# Reading a nanobody interface, swap by swap

The target is a polymerase beta nucleotidyltransferase domain-containing protein from Candidatus Atribacteria bacterium RBG_16_35_8.

Target sequence: MKATAVYKKREEEILDKIVSLLKEDIKPNRILLFGSRAVGKYNPGSDFDIAVDGKKIDVRRMRELKEKLEEVLGLHKVDIIFLESVDKEFENIILRRGKILYERCT

Starting nanobody, numbered sequentially rather than by an antibody scheme: QVQLVESGGGLVQAGGSLRLSCAASGYTYSIYYYGWFRQAPGKEREGVAAMLTVSGTTLYADSVKGRFTISRDKGKNTVYLQMDSLKPEDTATYYCAADSLSSGGPRYDHWGQGTQVTVSS

Modelled complex:
Amino acid sequence: MKATAVYKKREEEILDKIVSLLKEDIKPNRILLFGSRAVGKYNPGSDFDIAVDGKKIDVRRMRELKEKLEEVLGLHKVDIIFLESVDKEFENIILRRGKILYERCT
Amino acid sequence: QVQLVESGGGLVQAGGSLRLSCAASGYTYSIYYYGWFRQAPGKEREGVAAMLTVSGTTLYADSVKGRFTISRDKGKNTVYLQMDSLKPEDTATYYCAADSLSSGGPRYDHWGQGTQVTVSS
């Protein structure tokens, strides 16, 4: 397996764990990946930029969630933003450039 | 209480540059991202630039992309907006904002008082 394929498989495993944790703790409508990883301009050490379409949680719950995420992220870091907290123009940019990782079925 | 104080606004001729600063203080919890916003008289407030604090990922409105640069001095908790190639259309009050992800608070739960930028033709 080429080094690129190993990094891609590792990335997918990390994203699956991120999605599972966010679904449990936040119960969002959608989870998106954005930033360098979403557009394919990343290196193996790049952080994960995650956008959540869901209700903003308080700082205590966010800290607890980040502790759980650190257990699955290894040396990587995650930025989590809530779409309800950003301006409409920035929300549109994230939606245009992001990849949907999870979307709740109706 | 988080306090944000903007500075660096003023009057400048078209084609000129200004650097806005936003000093953050009083925080007791992590700030997850910063934003710069602007509002001209009679217009709705609009987002200009944002920065995620961990990754450093930046977002720009299409109207300022390539001309404005958001940056941060982690040691001083200061966020900057470098504004180059200014146009009369950039005339507005500029606001710094931060989101700490407090539950029950407004979007961007911390805002500065604003600094005026006027670009003359």

All structures and binding changes here are computational predictions, and none is confirmed by measurement.

## 1. L52R

The binder's L52, in CDR2, rests against the target's F34, D79 and I81. Does L52R leave predicted affinity intact?

Result: No, it drops, and the swap is discarded. The mutant cannot be placed reliably on the target. Arginine might seem a partner for D79, but its long, charged side chain probably sits badly beside the hydrophobic F34 and I81.

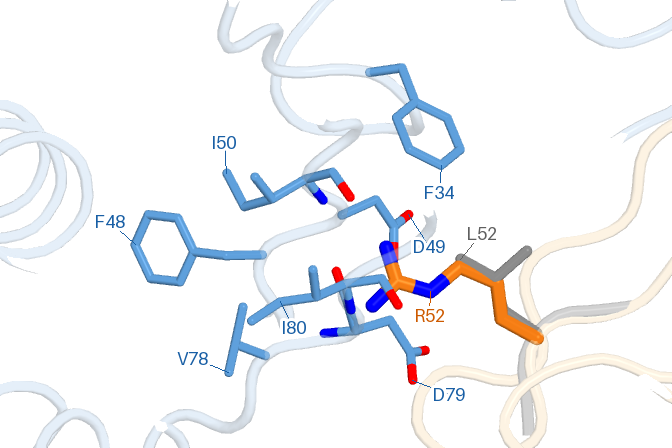
L52R overlaid on the earlier design's pose near target F34, D79 and I80, with the old side chain gray, the new one orange and target residues blue. Here and below, any dashes link polar atoms that lie close in one sampled model; the text goes by what most predictions agree on, which may be fewer bonds.

## 2. L101W

In CDR3, L101 touches the target's K56, M62 and F82. If we introduce L101W, does predicted binding go down?

Result: No, it goes up, making this the best design so far. Tryptophan keeps those neighbours and reaches the target's K66, although the binder's Y33 loses a hydrogen bond to the backbone of target S85. The broad ring likely covers more of the methionine and the lysines' hydrocarbon stems.

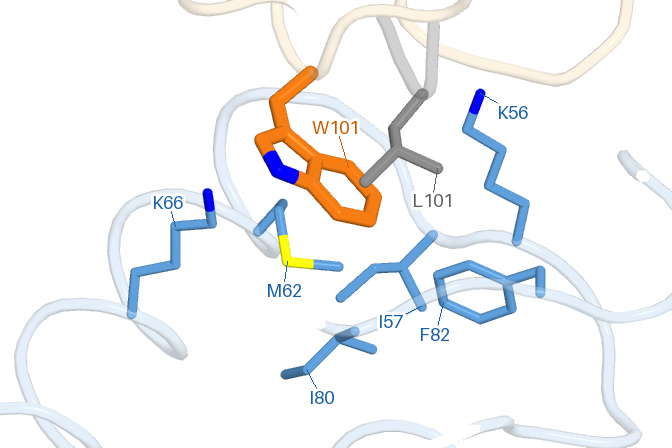
L101W with target K56, M62, K66 and F82.

## 3. A50I

The binder's A50, in CDR2, meets F90 on a target helix. Is A50I predicted to make the binder stickier?

Result: Yes, likely stickier, and the swap joins L101W. The partner is still F90, so the gain plausibly comes from a larger hydrophobic side chain fitting more snugly against the same ring.

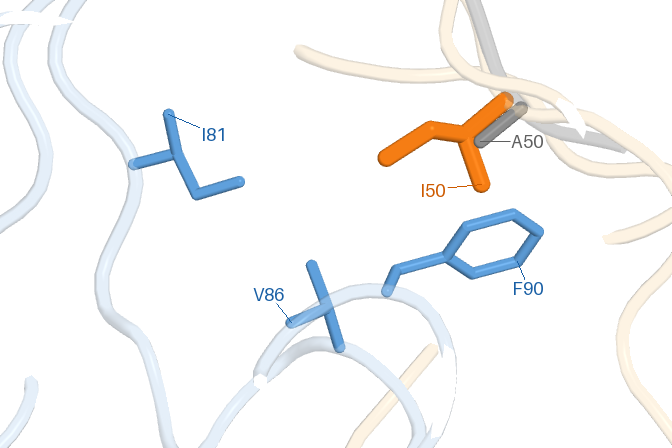
A50I with target I81, V86 and F90.

## 4. L52F

The binder's L52 still lies against target F34, D79 and I81. True or false: compared with the best design so far, L52F changes predicted binding very little.

Result: False; it deteriorates, so leucine stays. Phenylalanine retains F34 and I81 but loses D79, and the binder's S55 slips away from target D47. Hydrophobicity alone seems insufficient here: a rigid ring may fit less well than leucine's compact branch.

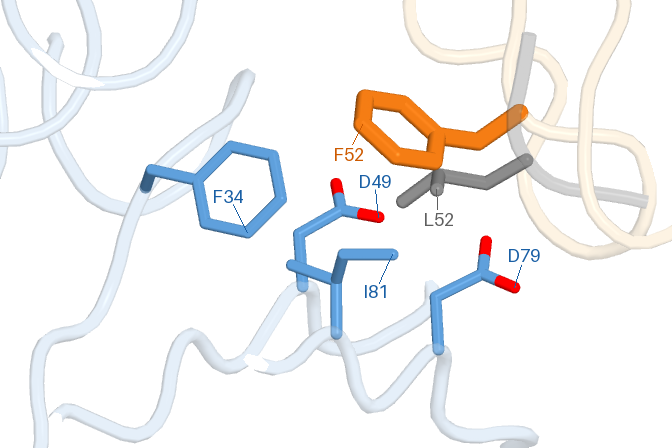
L52F with target F34, D49, D79 and I81.

## 5. L52Q/R107K

Again L52 leaves its place by target F34, D79 and I81. R107, in CDR3, currently lies along the target's S85, V86 and D87, hydrogen bonding to the V86 backbone. How is the computed favourability of binding affected by L52Q/R107K?

Result: It goes down sharply, and neither swap is kept. No dependable bound arrangement emerges. A polar glutamine among hydrophobic neighbours is a reasonable suspect, but this mutant cannot separate the two swaps.

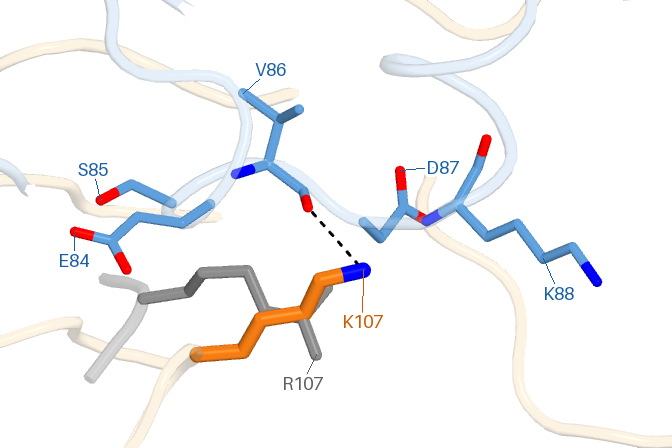
R107K with target S85, V86 and D87.

## 6. I50L/L52R/S55Y

In CDR2, I50 touches target F90, and L52 touches F34, D79 and I81. The binder's S55 sits by target D47 and hydrogen bonds to D49 and D79. How would I50L/L52R/S55Y change predicted engagement?

Result: It weakens engagement greatly, and the mutant is set aside with its placement uncertain. L52R is already unfavourable alone. Tyrosine may add to the trouble by crowding the spot where a small serine reaches the aspartates.

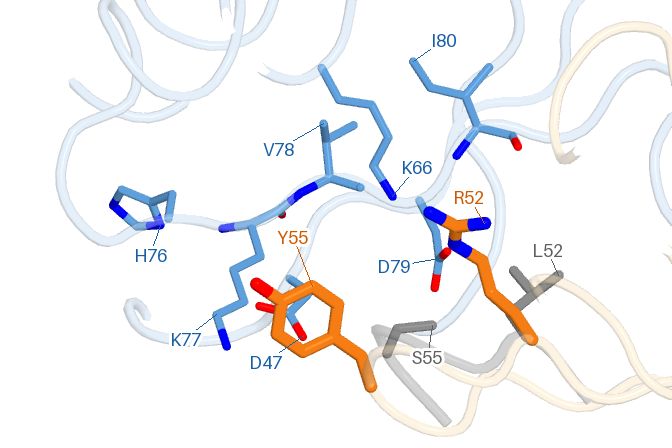
L52R and S55Y overlaid on the earlier design's pose near target D47, K77 and D79.

## 7. T57L/L59R/G104R

In CDR2, T57 hydrogen bonds to target D49, and L59 leans on F90 and I94. G104, in CDR3, only grazes target K56. Does T57L/L59R/G104R leave predicted affinity intact?

Result: No, it drops steeply, and all three are discarded. The model finds no convincing complex. Any swap could contribute: one removes a bonding hydroxyl, one puts charge against hydrophobic residues, and one brings positive charge near a lysine.

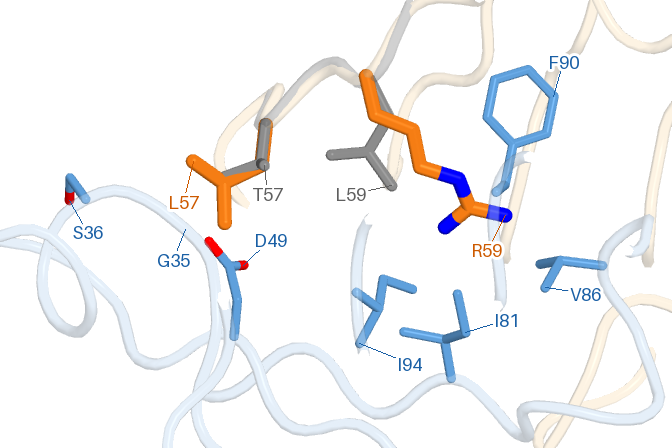
L59R and T57L overlaid on the earlier design's pose near target D49, F90 and I94.

## 8. Y33R/G104Q

Y33, in CDR1, covers the target's I81 and V86 and hydrogen bonds to S85, while the binder's G104 skims target K56. If we introduce Y33R/G104Q, does predicted binding go down?

Result: Yes, it falls a long way, and neither swap survives. Where the mutant would sit is unclear. Replacing an aromatic ring with a charge beside I81 and V86 may be costly, though losing glycine's flexibility could matter too.

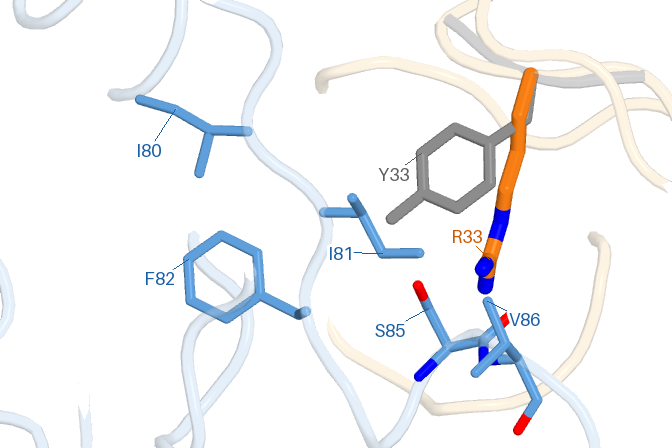
Y33R overlaid on the earlier design's pose near target I81, S85 and V86.

## 9. I50A/D99I/W101L

The binder's I50 contacts target F90, and W101 now spans K56, V59, M62 and F82. D99, in CDR3, forms a salt bridge with target K56 and a hydrogen bond with S85. Is I50A/D99I/W101L predicted to make the binder stickier?

Result: No, likely less sticky, so it is dropped. A50 still meets F90, L101 keeps only V59 and M62, and I99 touches S85 without the polar bonds. Undoing two favourable swaps could explain the loss, so this says little about position 99.

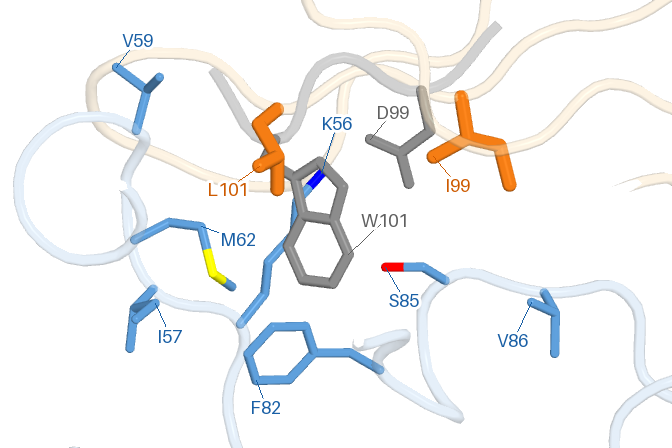
W101L and D99I with target K56, V59, M62, F82 and S85.

## 10. Y32N/V54I/D99V

Y32, in CDR1, now just brushes target K66. V54, in CDR2, rests on target K77 and D79, with its backbone hydrogen bonded to D79. The binder's D99 holds target K56 and S85. True or false: Y32N/V54I/D99V changes predicted binding very little.

Result: False; it improves, and all three swaps enter the best design so far. N32 hydrogen bonds to the backbone of target I80, I54 preserves valine's contacts, and V99 hardly reaches S85. No swap can be credited alone, but the salt bridge to K56 appears dispensable in this combination.

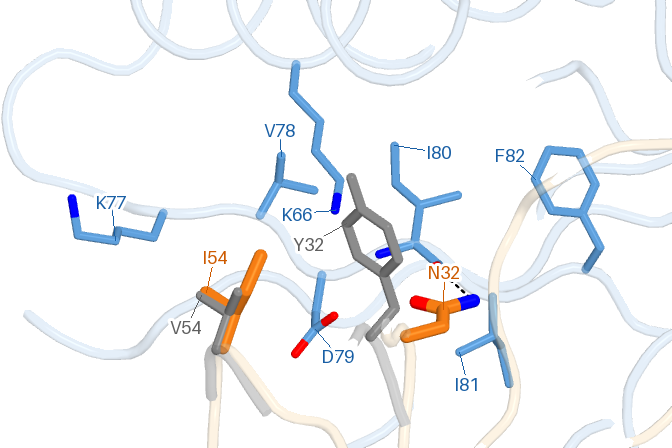
V54I and Y32N with target K66, K77, D79 and I80.

## 11. I54P

The binder's I54 lies against target strand residues K77 and D79, with a backbone hydrogen bond to D79. How is the computed favourability of binding affected by I54P?

Result: It goes far down, so isoleucine stays. Proline makes only faint contact with D79, and a new salt bridge from binder D62 to target R97 does not compensate. Proline lacks a backbone NH and constrains the loop, either of which could explain the lost hydrogen bond.

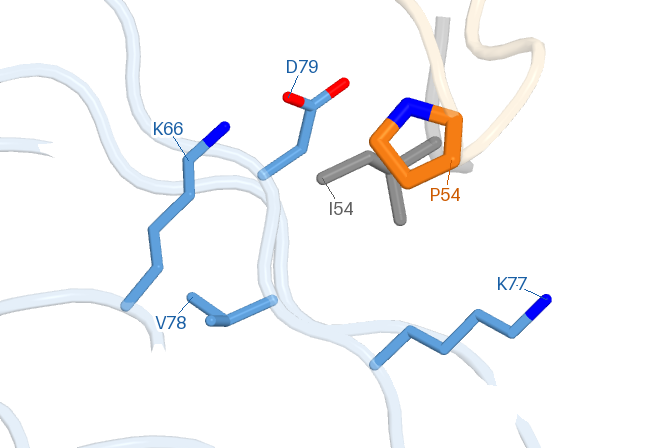
I54P with target K77, V78 and D79.

## 12. I54R

We start again from I54, beside target K77 and backbone-bonded to D79. How would I54R change predicted engagement?

Result: It weakens engagement and is not kept. Arginine still touches D79 and hydrogen bonds to the backbone of target V78, but loses K77 and the backbone bond to D79. It also approaches the target's K66, where like charges probably repel.

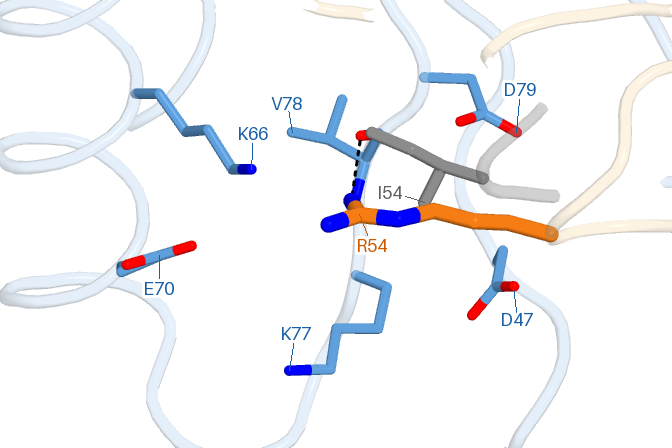
I54R with target K66, K77, V78 and D79.

## 13. S103A

S103, in CDR3, sits against target K56. Does S103A leave predicted affinity intact?

Result: Yes, it is essentially intact, and with no clear gain serine stays. Alanine touches target K56, I57 and D58 and makes a backbone-to-backbone hydrogen bond with I57, while the binder's R107 loses target D87. The hydroxyl seems optional, and added contacts need not mean tighter binding.

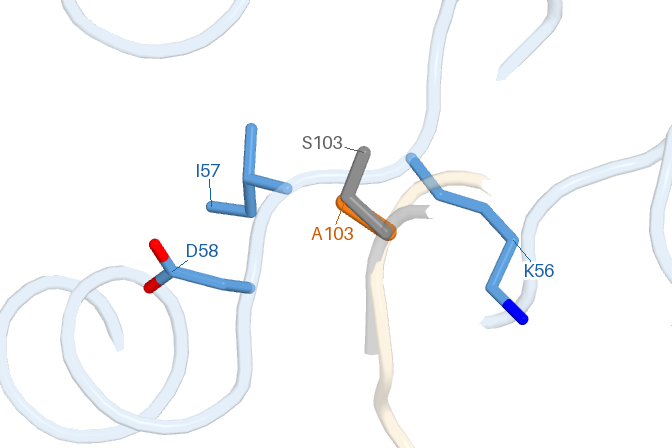
S103A with target K56, I57 and D58.

## 14. I50A

The binder's I50 still faces target F90. If we introduce I50A alone, does predicted binding go down?

Result: Yes, it drops, so isoleucine is retained. Alanine still reaches F90, as the binder's F37 now does, while W101 loses target K66. Together with mutant 3, this suggests that side-chain bulk against F90 matters.

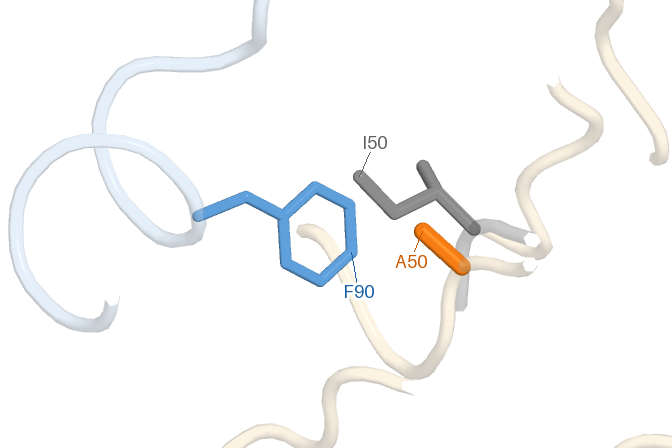
I50A with target F90.

## 15. R107Q

The binder's R107 runs along target S85, V86 and D87 and hydrogen bonds to the V86 backbone. Is R107Q predicted to make the binder stickier?

Result: No, likely about unchanged, and arginine stays. Glutamine has no lasting contact with the target, so arginine's contacts apparently contribute little. That points toward L52Q as the problem in mutant 5, although lysine at 107 is untested alone.

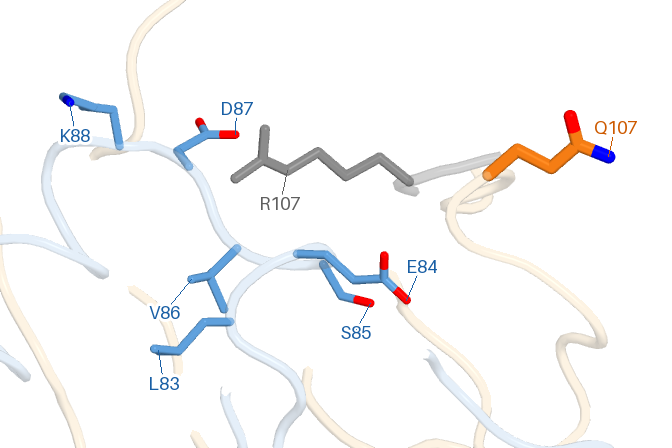
R107Q with target S85, V86 and D87.

## 16. I54H/T57A/S100R

The binder's I54 holds target K77 and D79, and T57 hydrogen bonds to D49. S100, in CDR3, has no consistent partner. True or false: I54H/T57A/S100R changes predicted binding very little.

Result: False; it deteriorates severely, and the mutant is discarded. No trustworthy complex is obtained. Disturbing CDR2's hold on both aspartates is a plausible cause, but the added arginine cannot be ruled out.

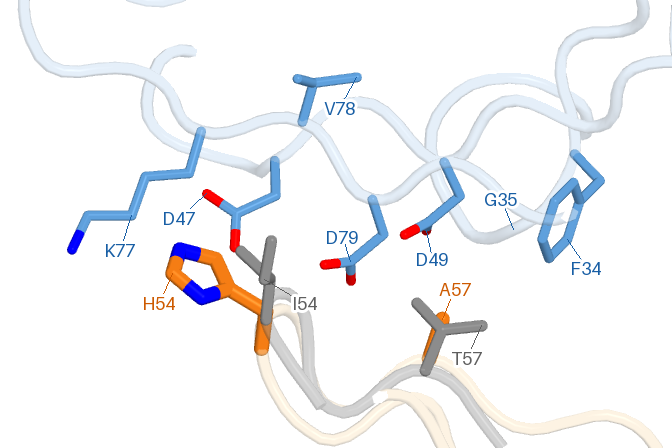
I54H and T57A with target D49, K77 and D79.

## 17. Y33F/Y108H

The binder's Y33 covers target I81 and V86 and now hydrogen bonds to the S85 backbone. Y108, in CDR3, hydrogen bonds to target D87. How is the computed favourability of binding affected by Y33F/Y108H?

Result: It goes up, and both swaps are carried forward. F33 lies against I81, S85 and V86, while H108 only grazes target K56. The binder's S100 gains a backbone hydrogen bond to K56 and S102 meets target D58, but L52 loses target F34 and I81. The benefit may come from the ring's fit or from CDR3 settling differently; the swaps are not tested separately.

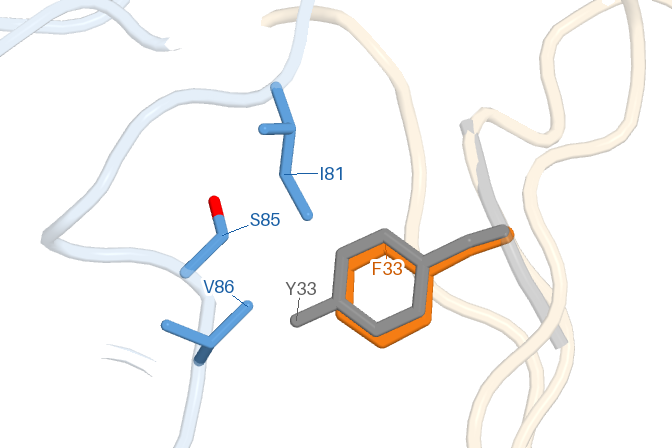
Y33F with target I81, S85 and V86.

## 18. F33R/W101L

The binder's F33 covers target I81, S85 and V86, and W101 now rests on M62 and K66. How would F33R/W101L change predicted engagement?

Result: It weakens engagement greatly, and both swaps are rejected. R33 hydrogen bonds to S85 but gives up I81 and V86, and L101 scarcely reaches M62 and K66. Backbone bonds from binder G47 to target D87 and from binder S100 to target K56 also vanish. The new polar bonds probably cannot replace two aromatic surfaces.

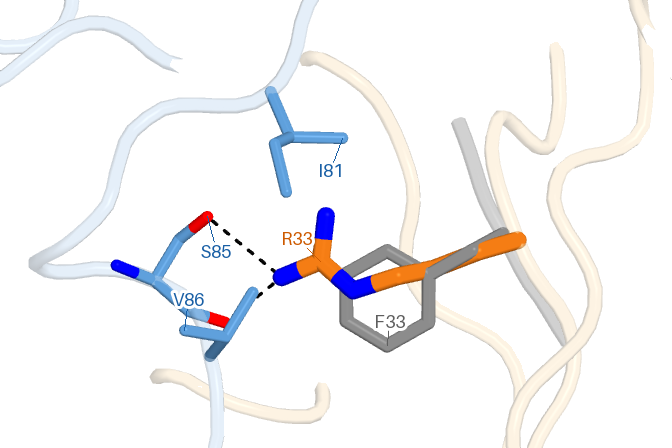
F33R with target I81, S85 and V86.

## What this target wants

The best design overall is mutant 17, carrying Y32N/Y33F/A50I/V54I/D99V/L101W/Y108H. It is predicted to bind far better than the start, with moderate confidence in the modelled interface.

Final sequence: QVQLVESGGGLVQAGGSLRLSCAASGYTYSINFYGWFRQAPGKEREGVAIMLTISGTTLYADSVKGRFTISRDKGKNTVYLQMDSLKPEDTATYYCAAVSWSSGGPRHDHWGQGTQVTVSS

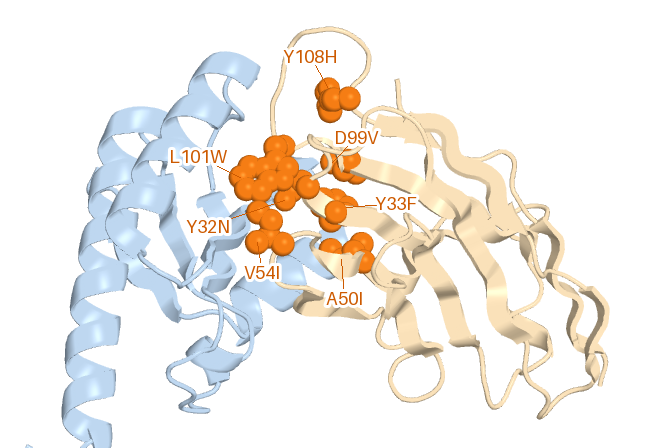
The final complex, with the target pale blue, the binder pale orange and side chains that differ from the start as orange spheres.

The predictions favor well-fitted hydrophobic side chains on the binder. The clearest cases, each isolated by a single swap, are isoleucine at 50 against target F90 and tryptophan at 101 against M62 and K66. Less directly, they support an aromatic ring at 33 over target I81 and V86, and leucine at 59 against F90 and I94. Leucine at 52 outperforms the alternatives tried, though its final contact with target D79 alone does not explain why.

Around the target's D49 and D79, the predictions favor preserving CDR2's hydrogen bonds: a branched aliphatic residue at 54 with its backbone bonded to D79, and small hydroxyl side chains at 55 and 57. Those last two, like N32 with its bond to the target's I80 backbone, are only ever changed alongside other positions. Binder positions 103 and 107 look more forgiving.

The predictions argue against proline at 54, arginine at 52 or 54, phenylalanine at 52, and shrinking 50 or 101. They also suggest avoiding arginine at 33 or 59, where it would face the target's hydrophobic side chains.